The binder, an antibody Fv, covers one face of a helix and the neighbouring loops and strands of an SgcJ/EcaC family oxidoreductase from Euryhalocaulis.

Target: MTHRFFAAASVAALIAGPAVASDWDLNERFEAGMEAEDAAALAALFEEDAISYGPDGQTARGRAEIQASWQGFFDAFDNITLELAPDGSHGDDQTHAEWGIYTLTMTPAAGGEEITSMGRYTDYSVKSEDGWRYKFDHASPMAE

Starting design: VH: EVQLQQSGTVLARPGASVKMSCEASGYLSFYSVIHWVKQRPGQGLEWIGAINLNSGDTSYIQKFKGKAKLTAVTSTTSVYMELSSLTNEDSAVYYCTLEMIMSPKIYWGQGTLVTVSA VL: EIVLTQSPVTLSVTPGDSVSLSCRASRDVKILLHWFQQTSHESPRLLIKYGMVLESGIPSRFSGSGSGTDFTLSINSVETEDFGMYFCQQSKEYPYTFGGGTKLEIK

Predicted starting complex, target first:
């Protein structure tokens, strides 16, 4: 494990177990893609052969299916917001796992009241020459 | 893993009404809509209407407004469709289907056969 | 109301042939178009959602393409179990609508 340490002029408490990579930015980019309702931008956050396990137990295999699944969602719902509240993470400068609670709010495009759902998520990402990308993610709504 | 169980075959006379059921079991998401589809023998599929299990809101295609009535029982995830003023044109198999987030009509019931004869 | 027009009405083929089925929408349905198979007298089953996403458990010889108004279902190397009816359905707006169907039959 490559150990990174700040100089003494900064906070010396940077030596602890596996550190989250300082350039890991997928949560912010995922939330931005969701807010922009940009299925292509969201799909680009995934490896070409990534797998996304959706909240209804549906599986999207590969970037093209992931993009189509997000586009279908954006076409079917309005006023979508997503909040991610991490419970924990683990990784190094090459890999990152995160897990936590999501809160998703949306309104059916056909009409009806706003819906809010909370659930659990887990994702795993890897760093390549092109930056960080998800290898898989998984979301499950909380039962009652 | 969701299953939709529909009520059994109905034999009815012209002018009567029939009420059939669709019960969902297994995990349902926070957005679940039951749709009803008609299929006459040797014919295609015809959408009748839908009921949102969370809100109770209904929508119908025009030709079934006043003909079909959808209701839901929230405590059991059961949906009912009542067809009134039956004619021979109502003889068909009636399917219920489930729509969830990112799951358009993944789950179909086994169908309810309705036969209308004098 | 969005009209879906499927063509051809009937395809007669030999097992091993590859085929394409068309669904044309009267108005833009974006990618909210889905393909169903109905064999024998059983309930329809979902094959393809959102124009191109293969449903779990469906063989990879099935594929879908298109968006907007023109959609295609392709079957690479038809197998004997594939004969039956194929329907497209839009979920862009109520009332949801189905195409008239394409019958895939053995030559």
């Amino acid at each position: 494990m490559t150990h990174r340490f700040f100089a003494a002029a900064s906070v010396a408490a940077l030596i602890a177990g596996p550190a989250v990579a300082s350039d890991w930015d997928l949560n912010e980019r995922f939330e931005a893609g969701m807010e922009a309702e940009d299925a292509a931008a969201l799909a680009a956050l995934f490896e070409e052969d990534a797998i996304s396990y959706g909240p209804d137990g549906q599986t999207a295999r590969g970037r093209a299916e992931i993009q189509a699944s997000w586009q279908g969602f954006f076409d079917a719902f309005d006023n979508i917001t997503l909040e991610l509240a991490p419970d924990g993470s683990h990784g190094d400068d090459q890999t990152h796992a995160e897990w936590g609670i999501y809160t998703l709010t949306m309104t059916p495009a056909a009409g009806g009241e706003e819906i809010t759902s909370m659930g659990r998520y887990t994702d795993y990402s890897v760093k390549s020459e092109d930056g960080w990308r998800y290898k898989f993610d998984h979301a499950s709504p909380m039962a009652e | 893993e969701v299953q939709l169980q529909q009520s059994g075959t109905v034999l009815a006379r012209p002018g009567a009404s029939v009420k059939m059921s669709c019960e969902a079991s297994g995990y349902l998401s926070f957005y679940s809509v039951i749709h009803w589809v008609k299929q006459r023998p040797g014919q295609g599929l015809e959408w009748i209407g839908a009921i949102n299990l969370n809100s109770g809101d209904t929508s119908y295609i025009q030709k079934f407004k006043g003909k079909a009535k959808l209701t839901a029982v929230t405590s059991t995830t059961s949906v009912y469709m009542e067809l009134s003023s039956l004619t021979n044109e109502d003889s068909a198999v009636y399917y219920c289907t489930l729509e969830m987030i990112m799951s358009p009509k993944i789950y179909w019931g086994q169908g309810t056969l309705v036969t209308v004869s004098a | 109301e969005i009209v879906l027009t499927q063509s051809p009405v009937t395809l007669s083929v030999t097992p091993g042939d590859s085929v394409s089925l068309s669904c044309r929408a009267s108005r833009d349905v974006k990618i909210l178009l889905h393909w169903f198979q109905q064999t024998s007298h059983e309930s329809p089953r979902l094959l393809i959602k959102y124009g191109m996403v293969l449903e779990s458990g469906i063989p990879s010889r099935f594929s879908g393409s298109g968006s907007g108004t023109d959609f295609t279902l392709s079957i690479n190397s038809v197998e004997t179990e594939d004969f039956g009816m194929y329907f497209c359905q839009q979920s862009k707006e109520y009332p949801y609508t189905f195409g008239g169907g394409t019958k895939l039959e053995i030559k």

All structures are computed, and binding changes reflect a model's assessment of each interface, not measurements. HC and LC mark the antibody's heavy and light chains, each numbered sequentially; residues without a chain label are the target's.

## Round 1

LC Met52, in CDR-L2, rests against Ala64, Glu65 and Ala68. Hypothetically, would M52F weaken the antibody's hold on the target or improve it?

Neither, the model predicts. Phenylalanine keeps only Ala68, suggesting the other contacts matter little.

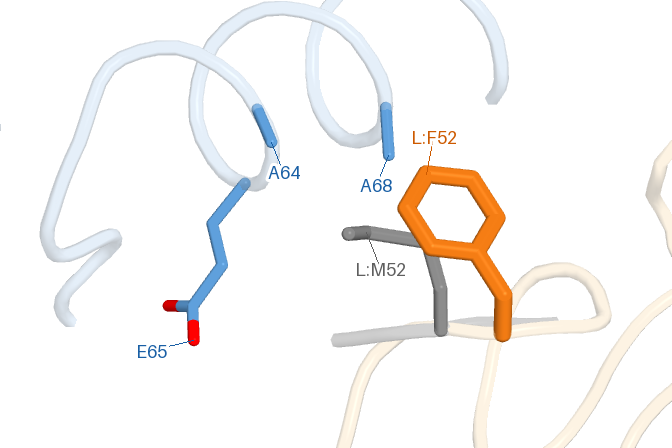
LC M52F beside Ala64, Glu65 and Ala68, with the old side chain gray, the new orange and target residues blue. Only one of the repeated predictions is pictured each time, with dashes for its possible hydrogen bonds; the discussion ignores those that don't recur across predictions.

## Round 2

HC Tyr107 has no lasting target contact, and LC Glu55 grazes Gln58. How does a variant with HC Y107A and LC E55F compare with the working design?

Predicted binding is about the same. Both positions stay peripheral.

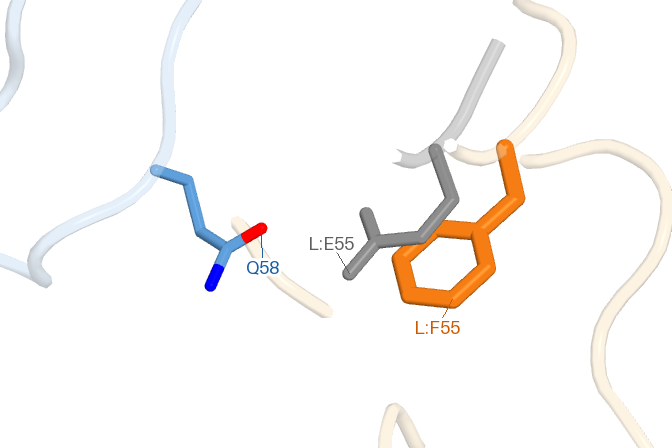
LC E55F near Gln58.

## Round 3

HC Phe30, in CDR-H1, lies against Met106, Ile115, Ser117 and Pro141. If built, would F30L beat the working design?

Probably not; they are predicted to be even. Leucine holds none of those contacts, so this patch seems dispensable.

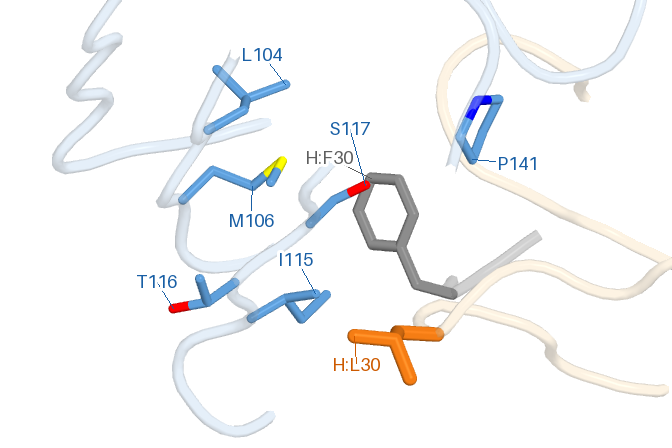
HC F30L near Met106, Ile115, Ser117 and Pro141.

## Round 4

HC Phe30 covers that same patch, while HC Ile101, in CDR-H3, touches Phe73, Phe77 and Met106 and hydrogen-bonds to Asp56 through backbone. How do F30W and I101V together affect binding?

Negatively, in the prediction. Tryptophan adds a hydrogen bond to Ser117, but valine loses Phe73 and Met106. Valine may be too short for this hydrophobic cluster, though neither mutation is tested alone.

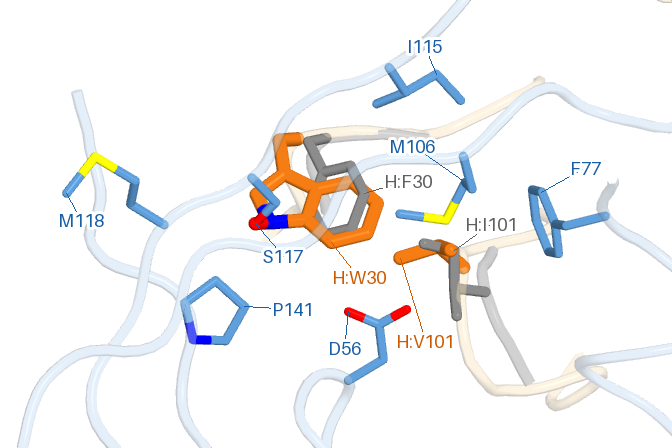
HC F30W and I101V among Asp56, Phe77, Met106 and Ser117.

## Round 5

HC Ile106 only brushes Gln58. Is the I106T variant a stronger or weaker binder?

Neither; it is modelled as on par. The polar threonine stays equally marginal.

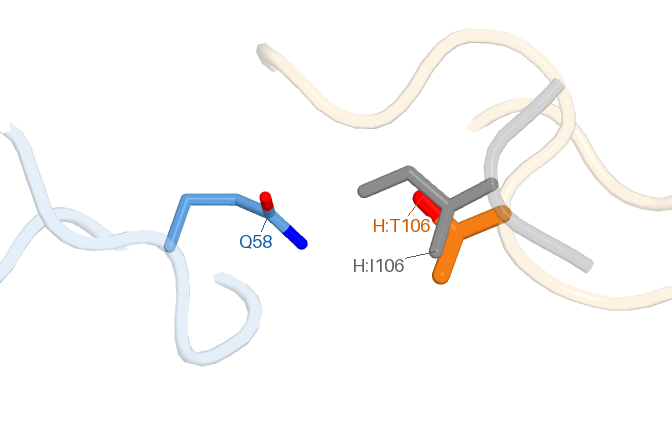
HC I106T near Gln58.

## Round 6

LC Leu32 sits against Gly72 and Asp75, and LC Tyr94 against Ala110. Will L32R with Y94E engage the target more strongly?

No, predicted binding is far weaker, and the model cannot place the antibody reliably. Putting charges at two packing positions may be costly, but no dependable contacts show why.

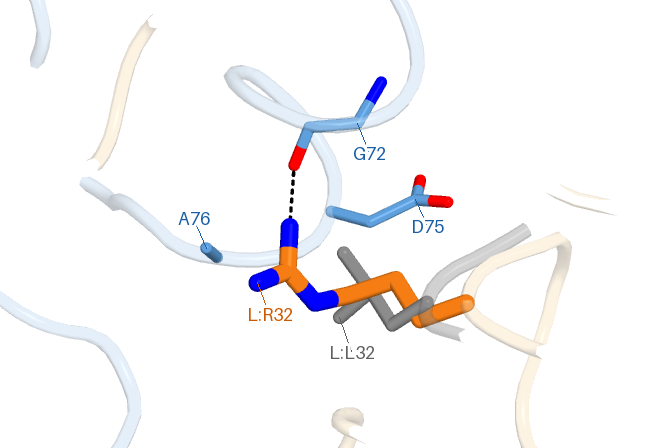
LC L32R with Gly72, Asp75 and Ala76.

## Round 7

HC Ile101 contacts Asp56, Phe73, Phe77 and Met106; LC Lys92 has no stable partner. Would HC I101L with LC K92R leave the antibody a poorer binder or a better one?

A better one, by prediction, and both mutations enter the working design. Leucine keeps all four neighbours, without the backbone hydrogen bond, and arginine skims Ala109 and Ala110. HC Tyr27 gains a hydrogen bond to the Pro55 backbone. Leucine's shape may suit the cluster, but the credit cannot be divided.

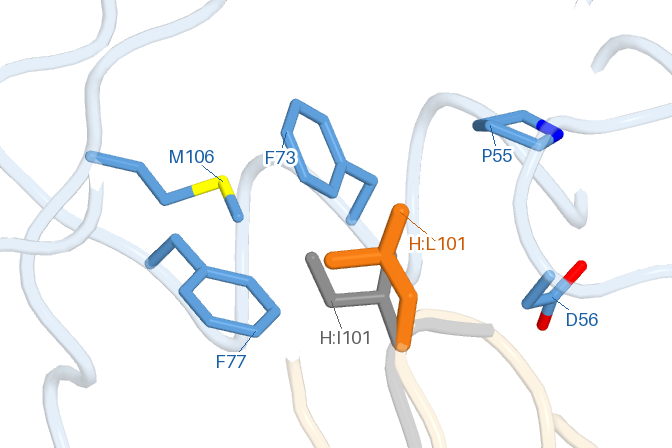
HC I101L among Asp56, Phe73, Phe77 and Met106.

## Round 8

LC Ile31, in CDR-L1, touches Ala68, Gln71 and Gly72 and now makes a backbone hydrogen bond with Asp75. How does I31V compare?

It is expected to bind about as well, and is not kept. Valine retains Gln71 and the hydrogen bond, trading Ala68 and Gly72 for packing against Asp75.

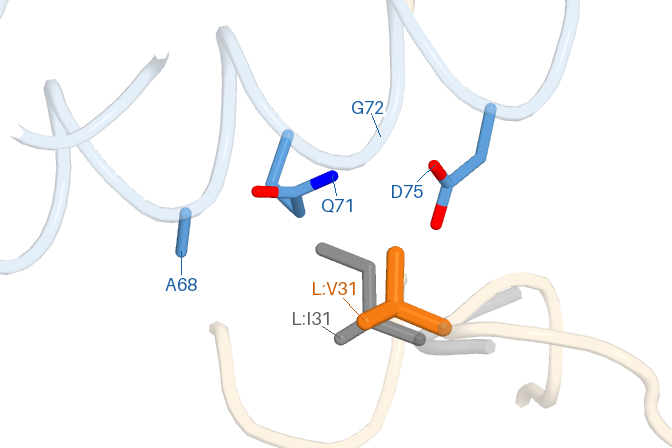
LC I31V beside Ala68, Gln71, Gly72 and Asp75.

## Round 9

LC Leu32 now meets Gly72, Asp75 and Ala76, and LC Tyr94 meets Ala110. Would L32M with Y94F beat the working design?

Probably not; it is predicted to fall far short. Methionine loses Ala76, while phenylalanine keeps Ala110, changes too small to explain the drop. With round 6, this suggests that at least one position needs more than a neutral, hydrophobic side chain.

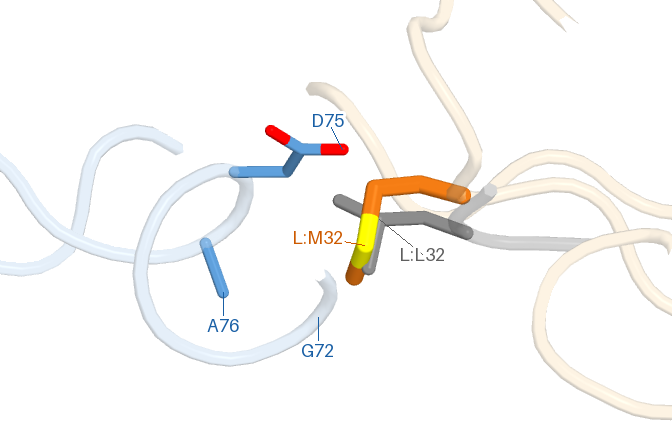
LC L32M beside Gly72, Asp75 and Ala76.

## Round 10

HC Pro104, in CDR-H3, makes no consistent target contact; LC Ile31 lies along Ala68, Gln71 and Gly72, hydrogen-bonded to Asp75. How is binding affected by HC P104G with LC I31V?

Positively, the model predicts, and both are kept. Glycine also stays clear of the target, and valine sits as in round 8, but the antibody shifts. HC Tyr31 gains a hydrogen bond to the Thr116 backbone, and HC Met100 reaches Asp56. Since I31V alone was neutral, glycine's flexibility may let the loop resettle, perhaps helped by valine.

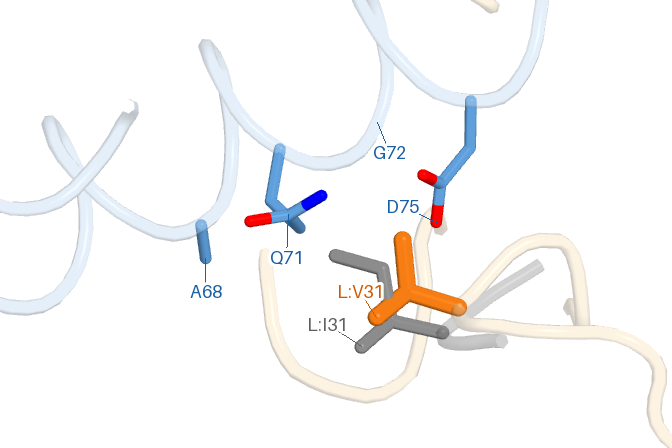
LC I31V with Ala68, Gln71, Gly72 and Asp75.

## Round 11

LC Met52 currently leans on Ala64 and Ala68. Is the M52S variant stronger or weaker?

Stronger, as modelled, and it becomes the working design. Serine just grazes Ala68, so added contact cannot explain the gain. Phenylalanine brought no benefit earlier; a small polar group may simply suit this edge of the interface.

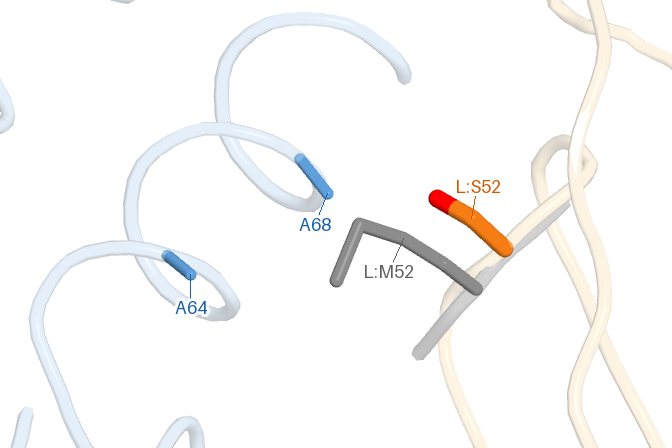
LC M52S near Ala64 and Ala68.

## Round 12

HC Ile106 is now clear of the target; LC Val31 touches Gln71 and Asp75. Will HC I106A with LC V31I engage more strongly?

No, less strongly, by prediction. Alanine has no steady contact with the target. Isoleucine regains Ala68 and Gly72 and keeps the hydrogen bond, but stops packing against Asp75. Either mutation could be responsible.

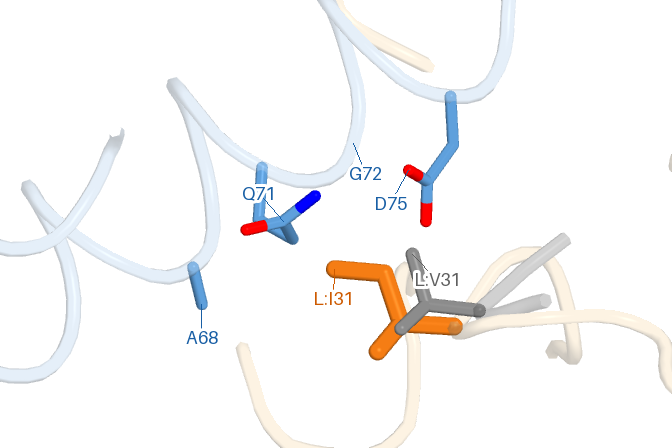
LC V31I beside Ala68, Gln71, Gly72 and Asp75.

## Round 13

HC Tyr31 rests on Ile115 and Ser117. Would Y31E loosen the antibody's grip on the target or tighten it?

Neither, the model predicts. Glutamate keeps only Ile115, so the ring appears optional.

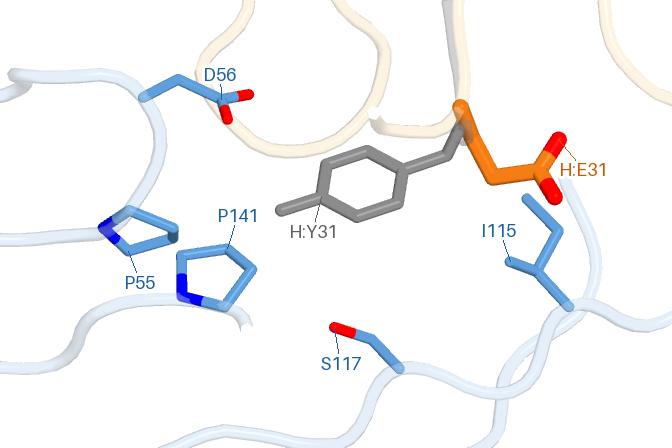
HC Y31E near Ile115 and Ser117.

## Round 14

LC Val31 contacts Gln71 and Asp75, while LC Pro95, in CDR-L3, has no steady partner. How does V31I with P95A compare?

It is predicted to bind more weakly. Isoleucine again swaps Asp75 packing for Gly72. Alanine makes no lasting target contact, though losing proline could loosen the loop.

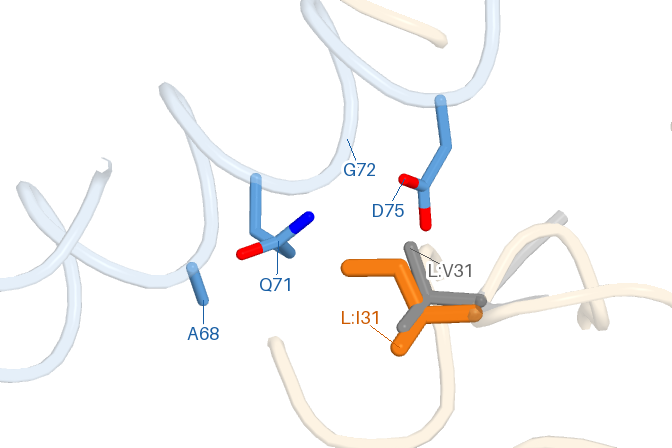
LC V31I with Ala68, Gln71, Gly72 and Asp75.

## Round 15

LC Val31 packs against Gln71 and Asp75; LC Arg92 skims Ala109 and Ala110. Would V31I with R92K beat the working design?

Probably not; it is predicted to fall short. Lysine skims the same alanines, isoleucine again loses Asp75 packing, and HC Tyr27 and HC Met100 lose Asp56. Three variants modelled as weaker share V31I, suggesting that valine fits the shifted pose better, although the reversal is never tested alone.

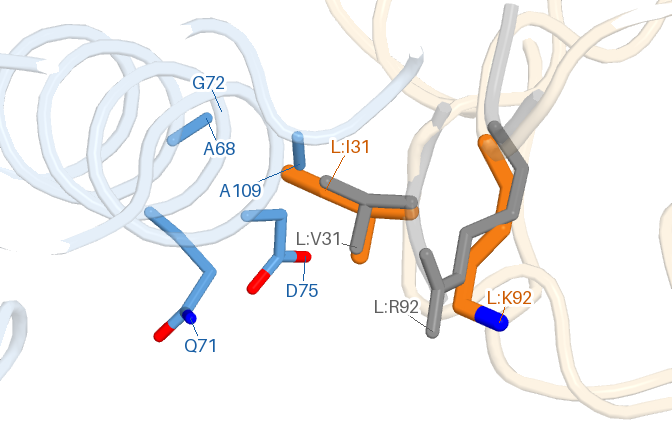
LC V31I and R92K near Gln71, Gly72, Asp75 and Ala109.

## What the target wants

The best design comes from round 11 and is predicted to bind far better than the start. It carries HC I101L and P104G with LC I31V, M52S and K92R.

Final design: VH: EVQLQQSGTVLARPGASVKMSCEASGYLSFYSVIHWVKQRPGQGLEWIGAINLNSGDTSYIQKFKGKAKLTAVTSTTSVYMELSSLTNEDSAVYYCTLEMLMSGKIYWGQGTLVTVSA VL: EIVLTQSPVTLSVTPGDSVSLSCRASRDVKVLLHWFQQTSHESPRLLIKYGSVLESGIPSRFSGSGSGTDFTLSINSVETEDFGMYFCQQSREYPYTFGGGTKLEIK

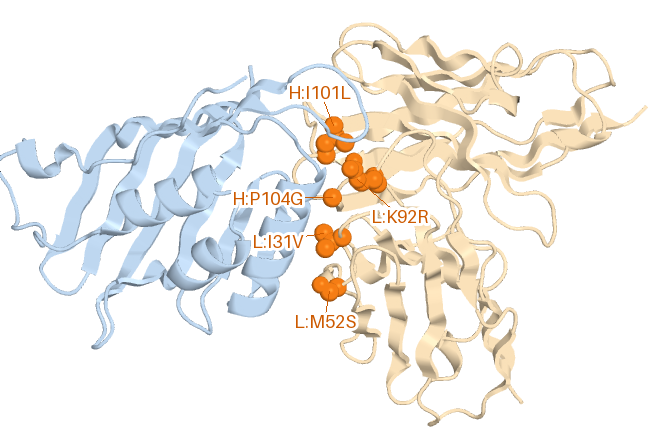
The final complex, with the target pale blue, the binder pale orange and mutated side chains as orange spheres.

In this confidently modelled interface, HC Leu101 meets Phe77, and HC Met102 covers Pro55, Leu104, Met106 and Ser117. HC Tyr27 hydrogen-bonds to Asp56, and LC Lys49 to Gln58. LC Lys30, LC Val31 and LC Leu32 gather around Asp75.

The predictions favor a leucine-sized hydrophobic side chain at HC 101, flexible glycine at HC 104, compact valine at LC 31, small polar serine at LC 52 and arginine at LC 92, though only the serine's benefit is isolated. They argue against pairing HC F30W with I101V, restoring LC Ile31 in the shifted pose and, above all, replacing LC Leu32 and LC Tyr94 together.